The target was small ribosomal subunit protein uS10 from Synechocystis sp. The site, approached here by a nanobody, spanned several β-strands, their adjoining loops and a neighboring helix, and mixed hydrophobic side chains with basic and acidic ones.

Target sequence: MATLQQQKIRIRLKAFDRRLLDTSCDKIVDTANRTNAAAVGPIPLPTKRKIYCVLRSPHVDKDSREHFETRTHRRIIDIYQPSSKTIDALMKLDLPAGVDIEVKL

Starting nanobody: EVQLLESGGGEVQPGGSLRLSCAASGFTVDFDAMSWYRQAPGKQREWVSHINYGGKARYAESVKGRFTISRDNAKNTLYLQMSSLRAEDTAVYYCARYFAEDEDIKTVWGQGTLVTVKP

Folding the sequences together gives this model.
Amino acid sequence: MATLQQQKIRIRLKAFDRRLLDTSCDKIVDTANRTNAAAVGPIPLPTKRKIYCVLRSPHVDKDSREHFETRTHRRIIDIYQPSSKTIDALMKLDLPAGVDIEVKL
Amino acid sequence: EVQLLESGGGEVQPGGSLRLSCAASGFTVDFDAMSWYRQAPGKQREWVSHINYGGKARYAESVKGRFTISRDNAKNTLYLQMSSLRAEDTAVYYCARYFAEDEDIKTVWGQGTLVTVKP
């Protein structure tokens, strides 16, 4: 009996740059579609926010304090019934350095 | 509890058109992505179309150029405009809504609406 086909690949993406993230998600979904795999997503996950308060000078001065915010945007994509062509195409996909990818089989 | 209800199915001649609707009822938060699937008798449910959060639509090869997915966020309703219908399009059509929950994707399914294409 053949081993049951893996039902899905889950891809988690995160980036500080929302535009890079969305472009990367589009490439992944387009690759799945070209290889006849069904993709669900990208689904936005809650954005992680970190707020930093940084003193600008050696003196503690309210007017010189700055607040910085970083936002980590996150997306999740499920690809159902991927073929070996789908997996090969995804592995060859060239994604920008600012996008962090986690793949779970 | 969120419920999805499909409507707009019926009998149509080959080459005809139908518009399916999927209305959400109950409390809903946000729709992140939505799909149409179909299941012909004796066959596995197959994906038809998908629309993501940003409104980008994708289609199965068998329906490209003939079907159009769209949504009306104000009415909380998903649509599938079907044209140039063929006998092989006969199936029960289901809508699905996806949302993130606990770092996972959760899916809500509708009850289905029957589309019959008769010669």

All structures were modeled, and every verdict on binding was a prediction drawn from those models, with nothing measured. Each mutant was built on the incumbent, the best design up to that point, and compared with it. Numbering is sequential along each chain and follows no antibody scheme.

## Mutant 1: N52W and D104W

In the binder, Asn52 of CDR2 only grazed target Gly41 and Pro42, while Asp104 of CDR3 formed a salt bridge with target Arg10. Replacing both with tryptophan was predicted to leave the nanobody binding far less tightly. No reliable pose emerged. Added bulk may have been responsible, but this pair alone could not show at which position.

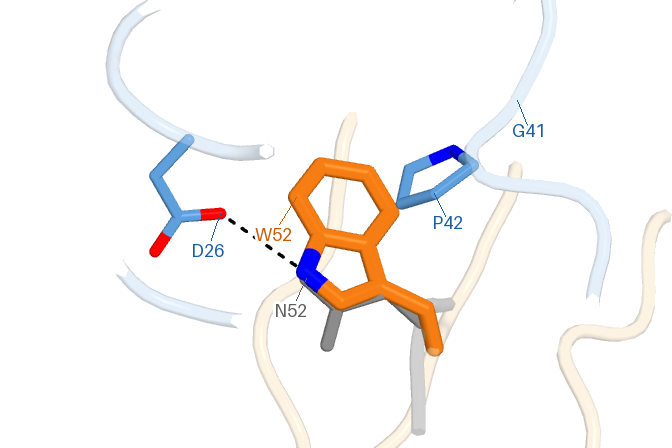
N52W near target Asp26, Gly41 and Pro42, with the old binder laid onto the new pose, the old side chain gray, the new one orange and target residues blue. Dashes in these pictures mark polar contacts in a single prediction; the description keeps to bonds found in a majority of the models.

## Mutant 2: D104E

This substitution lengthened the binder acid paired with target Arg10. The D104E variant showed essentially unchanged predicted binding and was not kept. Glu104 retained the salt bridge and also packed against Arg10, while gains and losses in packing elsewhere may have canceled out.

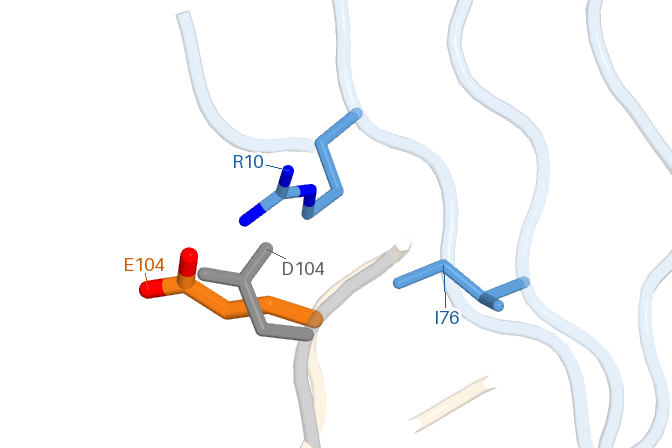
D104E beside target Arg10 and Ile76.

## Mutant 3: A100I

Ala100 in CDR3 lightly brushed target Ile43, Pro44 and Leu45. A100I was computed to be highly unfavorable for binding, and the complex could not be placed with confidence. Hydrophobic neighbors do not guarantee spare room, and a β-branched side chain probably fitted poorly here.

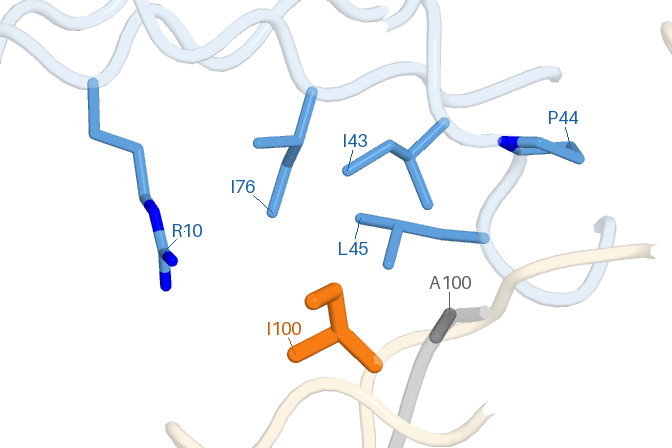
A100I with target Ile43, Pro44 and Leu45.

## Mutant 4: E103D

Glu103 in CDR3 formed salt bridges with target Arg12 and Arg74, plus a backbone hydrogen bond to Arg12. The E103D variant was predicted to bind on par with the incumbent, which stayed. The shorter acid lost the Arg12 salt bridge but kept the other two interactions. New packing, including binder Ala100 against target Leu45, may have compensated.

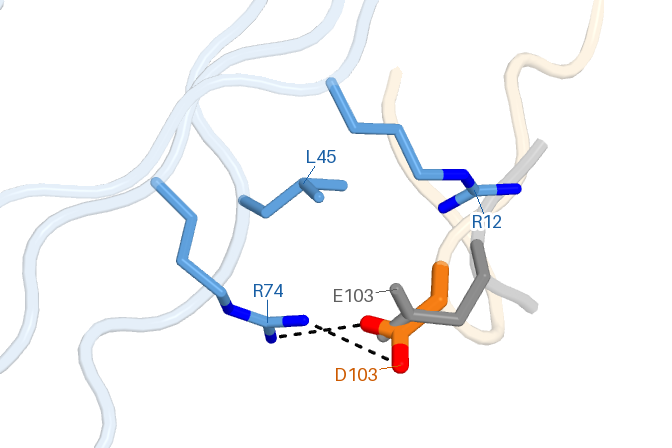
E103D among target Arg12, Leu45 and Arg74.

## Mutant 5: R58K

Arg58 in CDR2 lay against Val29 and Asn33 of the target helix and paired with its Asp30. Introducing R58K gave much looser predicted binding, with no dependable pose. Since lysine preserves the charge, arginine's longer reach or flat, hydrogen-bonding guanidinium group likely mattered.

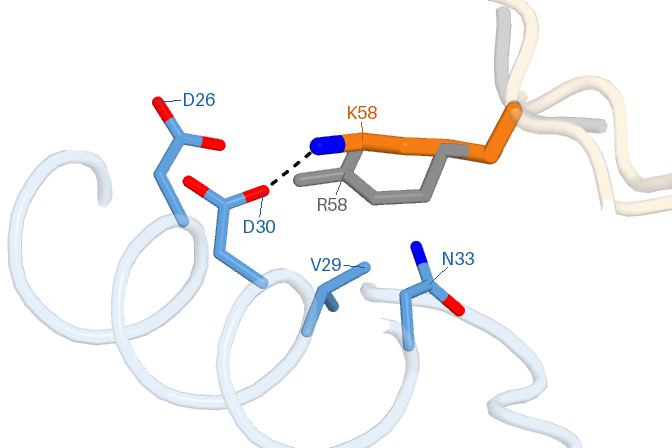
R58K facing target Asp26, Val29, Asp30 and Asn33.

## Mutant 6: D104W

Binder Asp104, the partner of target Arg10, now became tryptophan on its own. In the model, this left the nanobody binding about as tightly, and the incumbent remained. Trp104 traded the salt bridge for packing against target Arg10, Arg12 and Lys104, and binder Glu103 lost its backbone hydrogen bond. Aromatic rings can sit comfortably against cationic side chains, and this tolerance pointed to N52W as the likely problem in mutant 1.

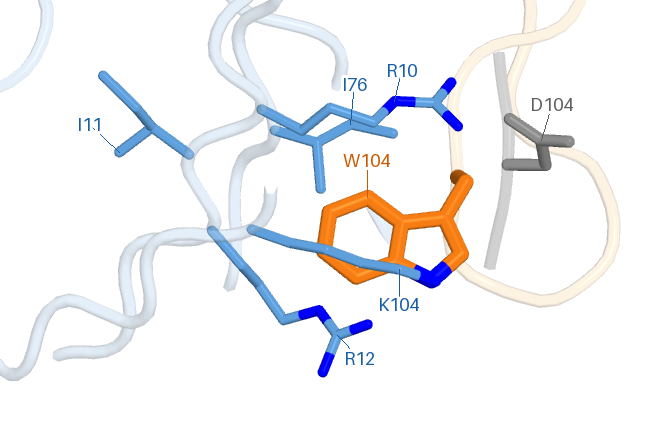
D104W with target Arg10, Arg12 and Lys104.

## Mutant 7: A100N and E103W

Two CDR3 residues changed: Ala100, which skimmed target Ile43 through Leu45, and Glu103, which bridged target Arg12 and Arg74. The variant showed poorer predicted binding. Asn100 hydrogen-bonded to the backbone of target Pro44 and touched Leu45. Trp103 kept the backbone bond and packed against target Arg12, Lys14, Leu45 and Arg74. The added contacts perhaps failed to repay the lost salt bridges, although neither substitution was tested alone.

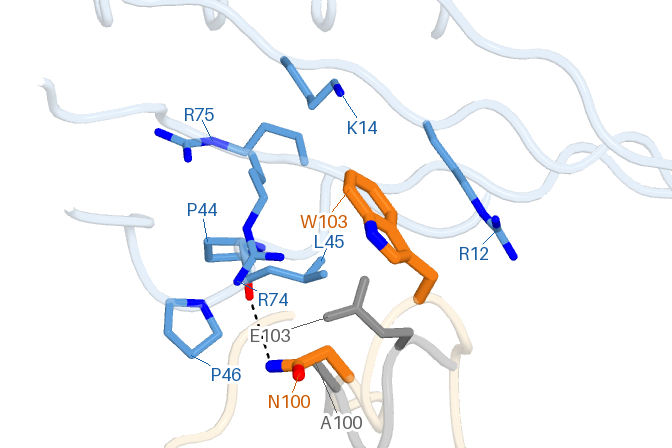
A100N and E103W with target Arg12, Lys14, Pro44, Leu45 and Arg74.

## Mutant 8: Y98H and F99Y

In CDR3, Tyr98 rested on target Val40, and Phe99 scarcely reached target Ile43. Together, Y98H and F99Y were favorable for predicted binding, and this mutant became the incumbent. Both new residues kept their predecessors' contacts. Binder Ile105 gained target Ile77, but binder Trp47 and His50 lost contacts with target Ala38, Val40 and Gly41. These shifts did not readily explain the improvement.

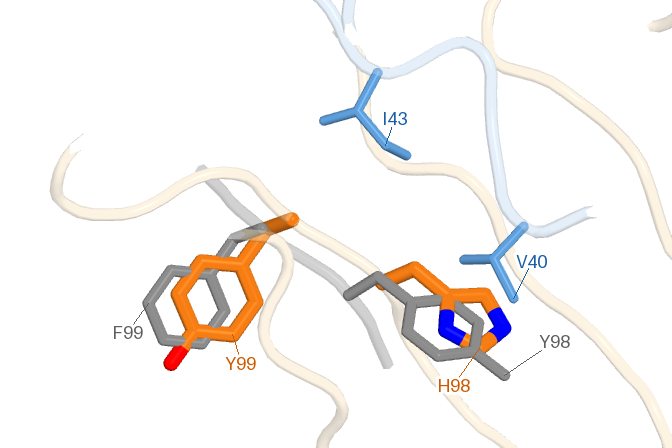
Y98H and F99Y beside target Val40 and Ile43.

## Mutant 9: N52D

In the new incumbent, Asn52 of CDR2 made only glancing contact with target Asp26 and Pro42. The N52D variant was predicted to bind more strongly and was carried forward. Asp52 sat near target Asp26, a pairing that would ordinarily repel. The benefit may have been indirect, since binder Ala33, Trp47 and His50 picked up packing against target Ile43, Ala38 and Val40, respectively.

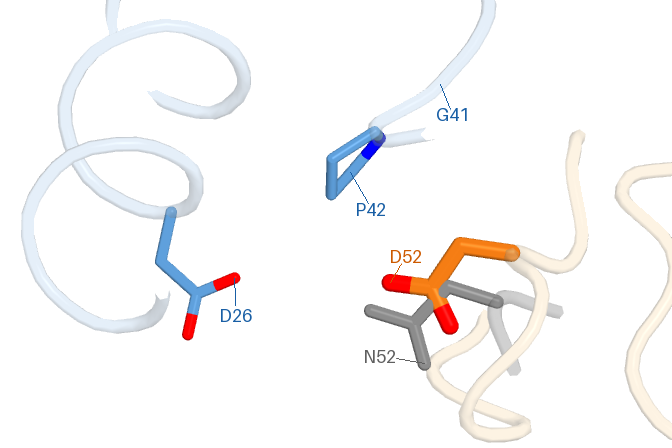
N52D near target Asp26, Gly41 and Pro42.

## Mutant 10: D32Y and D104E

Asp32 in CDR1 had no consistent target contact, and Asp104 in CDR3 still paired with target Arg10. Introducing D32Y and D104E gave slightly tighter modeled binding, so both were kept. Tyr32 also found no steady partner, Glu104 packed against Arg10 without the salt bridge, and binder Glu103 gained a bridge to target Arg12. D104E had been neutral in an earlier background, so the small gain could not be assigned to either substitution.

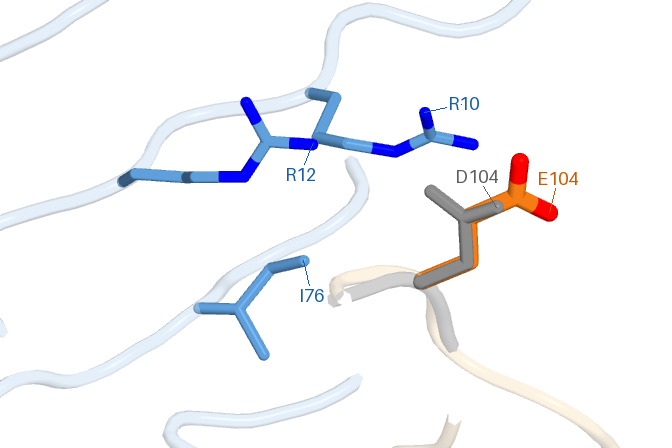
D104E with target Arg10, Arg12 and Ile76.

## Mutant 11: R58Y

By now, binder Arg58 paired with both Asp26 and Asp30 of the target and leaned on Val29. R58Y was predicted to leave the nanobody binding less tightly. Tyr58 packed against target Val29 and Asn33 but formed neither salt bridge, suggesting that a neutral ring was a poor match for this acidic helix face.

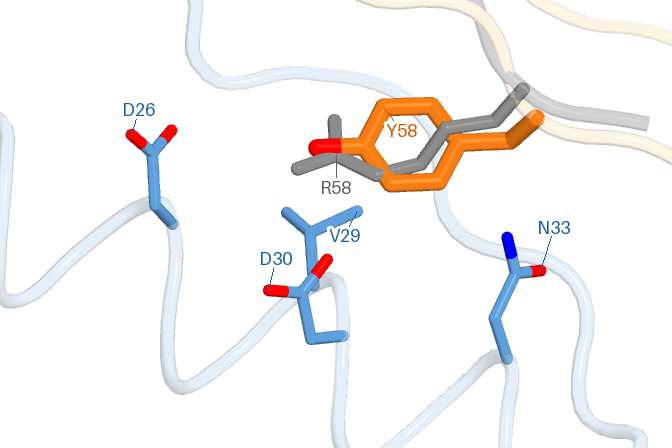
R58Y facing target Asp26, Val29, Asp30 and Asn33.

## Mutant 12: D52N

This reversion removed the charge of binder Asp52, close to target Asp26. The D52N variant showed slightly poorer computed binding, and Asp52 stayed. Asn52 just reached target Gly41 and Pro42, while the framework gained contacts near the target's N-terminus. The direction agreed with mutant 9, though the local contacts again gave no clear reason.

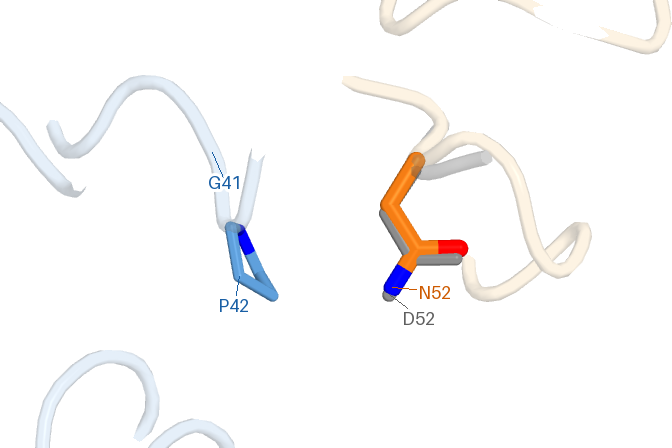
D52N beside target Gly41 and Pro42.

## Mutant 13: G54R

Gly54 in CDR2 made no lasting contact with the target. G54R was predicted to be favorable for binding, and the mutant took over as incumbent. Arg54 formed a salt bridge with target Asp26. A long cationic side chain probably helped by reaching the acidic helix from a previously unused position.

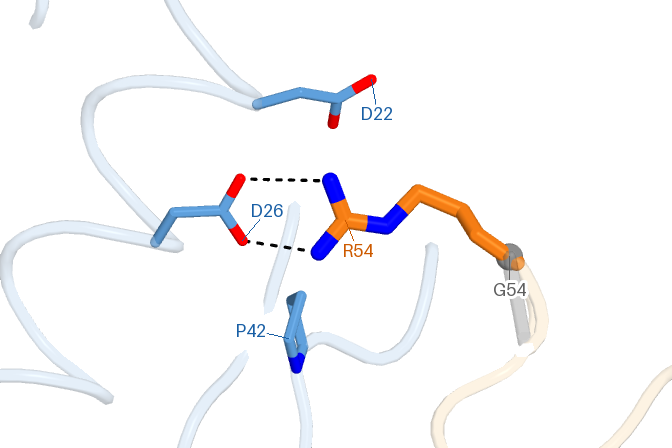
G54R with target Asp22, Asp26 and Pro42.

## Mutant 14: R58Y and K106Q

Binder Arg58 still engaged target Asp26, Val29 and Asp30, whereas Lys106 in CDR3 had no regular target partner. The double variant was predicted to bind more weakly than the incumbent. Tyr58 again packed against Val29 and Asn33 without salt bridges, and Gln106 remained unengaged. Given mutant 11, losing Arg58 was the likelier cause, even with Arg54 present.

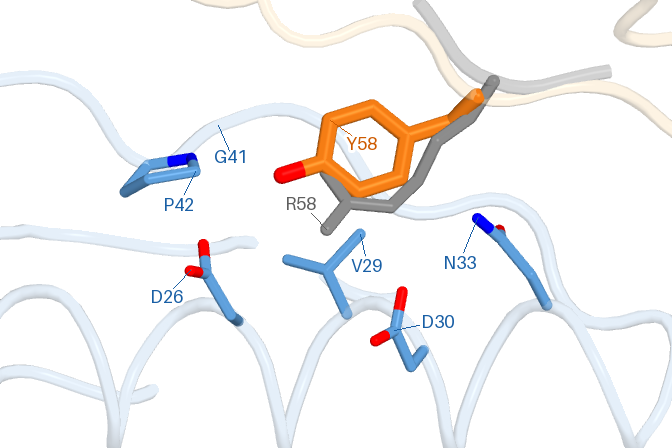
R58Y near target Asp26, Val29, Asp30 and Asn33.

## Mutant 15: D52S and R54G

In CDR2, Asp52 lay near target Asp26, and Arg54 formed a salt bridge with it. Introducing D52S and R54G left predicted binding roughly steady, and the incumbent stood. Neither new residue held a target contact. Binder Lys56 gained a salt bridge to target Asp30 and binder Arg58 a hydrogen bond to the backbone of target Ala39, while binder Tyr53 lost contacts. This rearrangement, or relief of the like-charge pairing, may have offset the missing arginine.

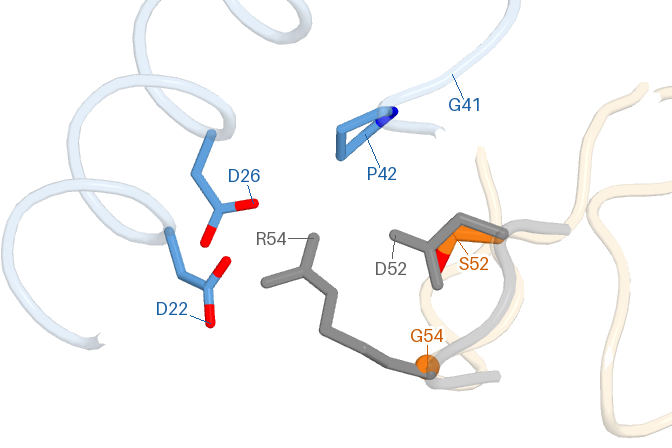
D52S and R54G with target Asp22, Asp26, Gly41 and Pro42.

## The resulting design

Mutant 13 was the best overall, carrying D32Y, N52D, G54R, Y98H, F99Y and D104E. Its predicted binding was far better than the starting nanobody's, and its interface was modeled with confidence.

Final sequence: EVQLLESGGGEVQPGGSLRLSCAASGFTVDFYAMSWYRQAPGKQREWVSHIDYRGKARYAESVKGRFTISRDNAKNTLYLQMSSLRAEDTAVYYCARHYAEDEEIKTVWGQGTLVTVKP

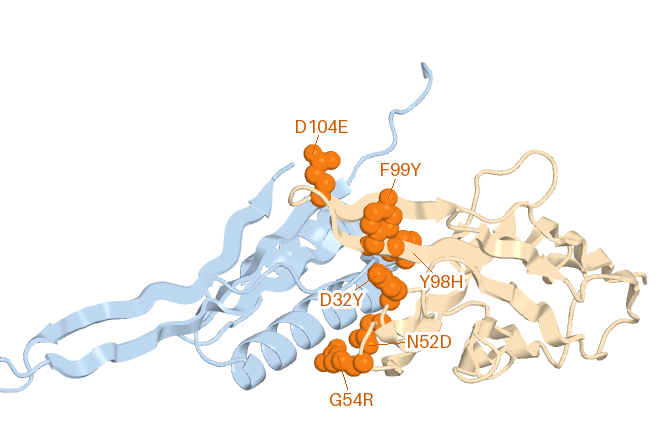
The final complex, with the target pale blue, the binder pale orange and side chains that differ from the start as orange spheres.

## What the predictions favored

Opposite the target's acidic helix, the predictions favored positive side chains in CDR2: Arg54 and Lys56 paired with target Asp26, and Arg58 with both Asp26 and Asp30. Opposite target Arg12 and Arg74, an acid suited binder position 103, with glutamate and aspartate about equal. Position 104 was permissive, accepting either acid or tryptophan.

Between these charged patches, hydrophobic Ile105 of the binder covered target Val40, Ile43, Ile76 and Ile77, supported by binder Ala33, His50 and His98. The binder's aromatic Trp47 and Tyr53 added packing nearby. Most of these residues were never varied, so their roles rested on modeled contacts alone. The predictions also preferred His98 with Tyr99, and aspartate over asparagine at 52, for reasons the contacts left unclear.

The binder substitutions to avoid were lysine or tyrosine at 58, isoleucine at 100, Asn100 combined with Trp103, and probably tryptophan at 52.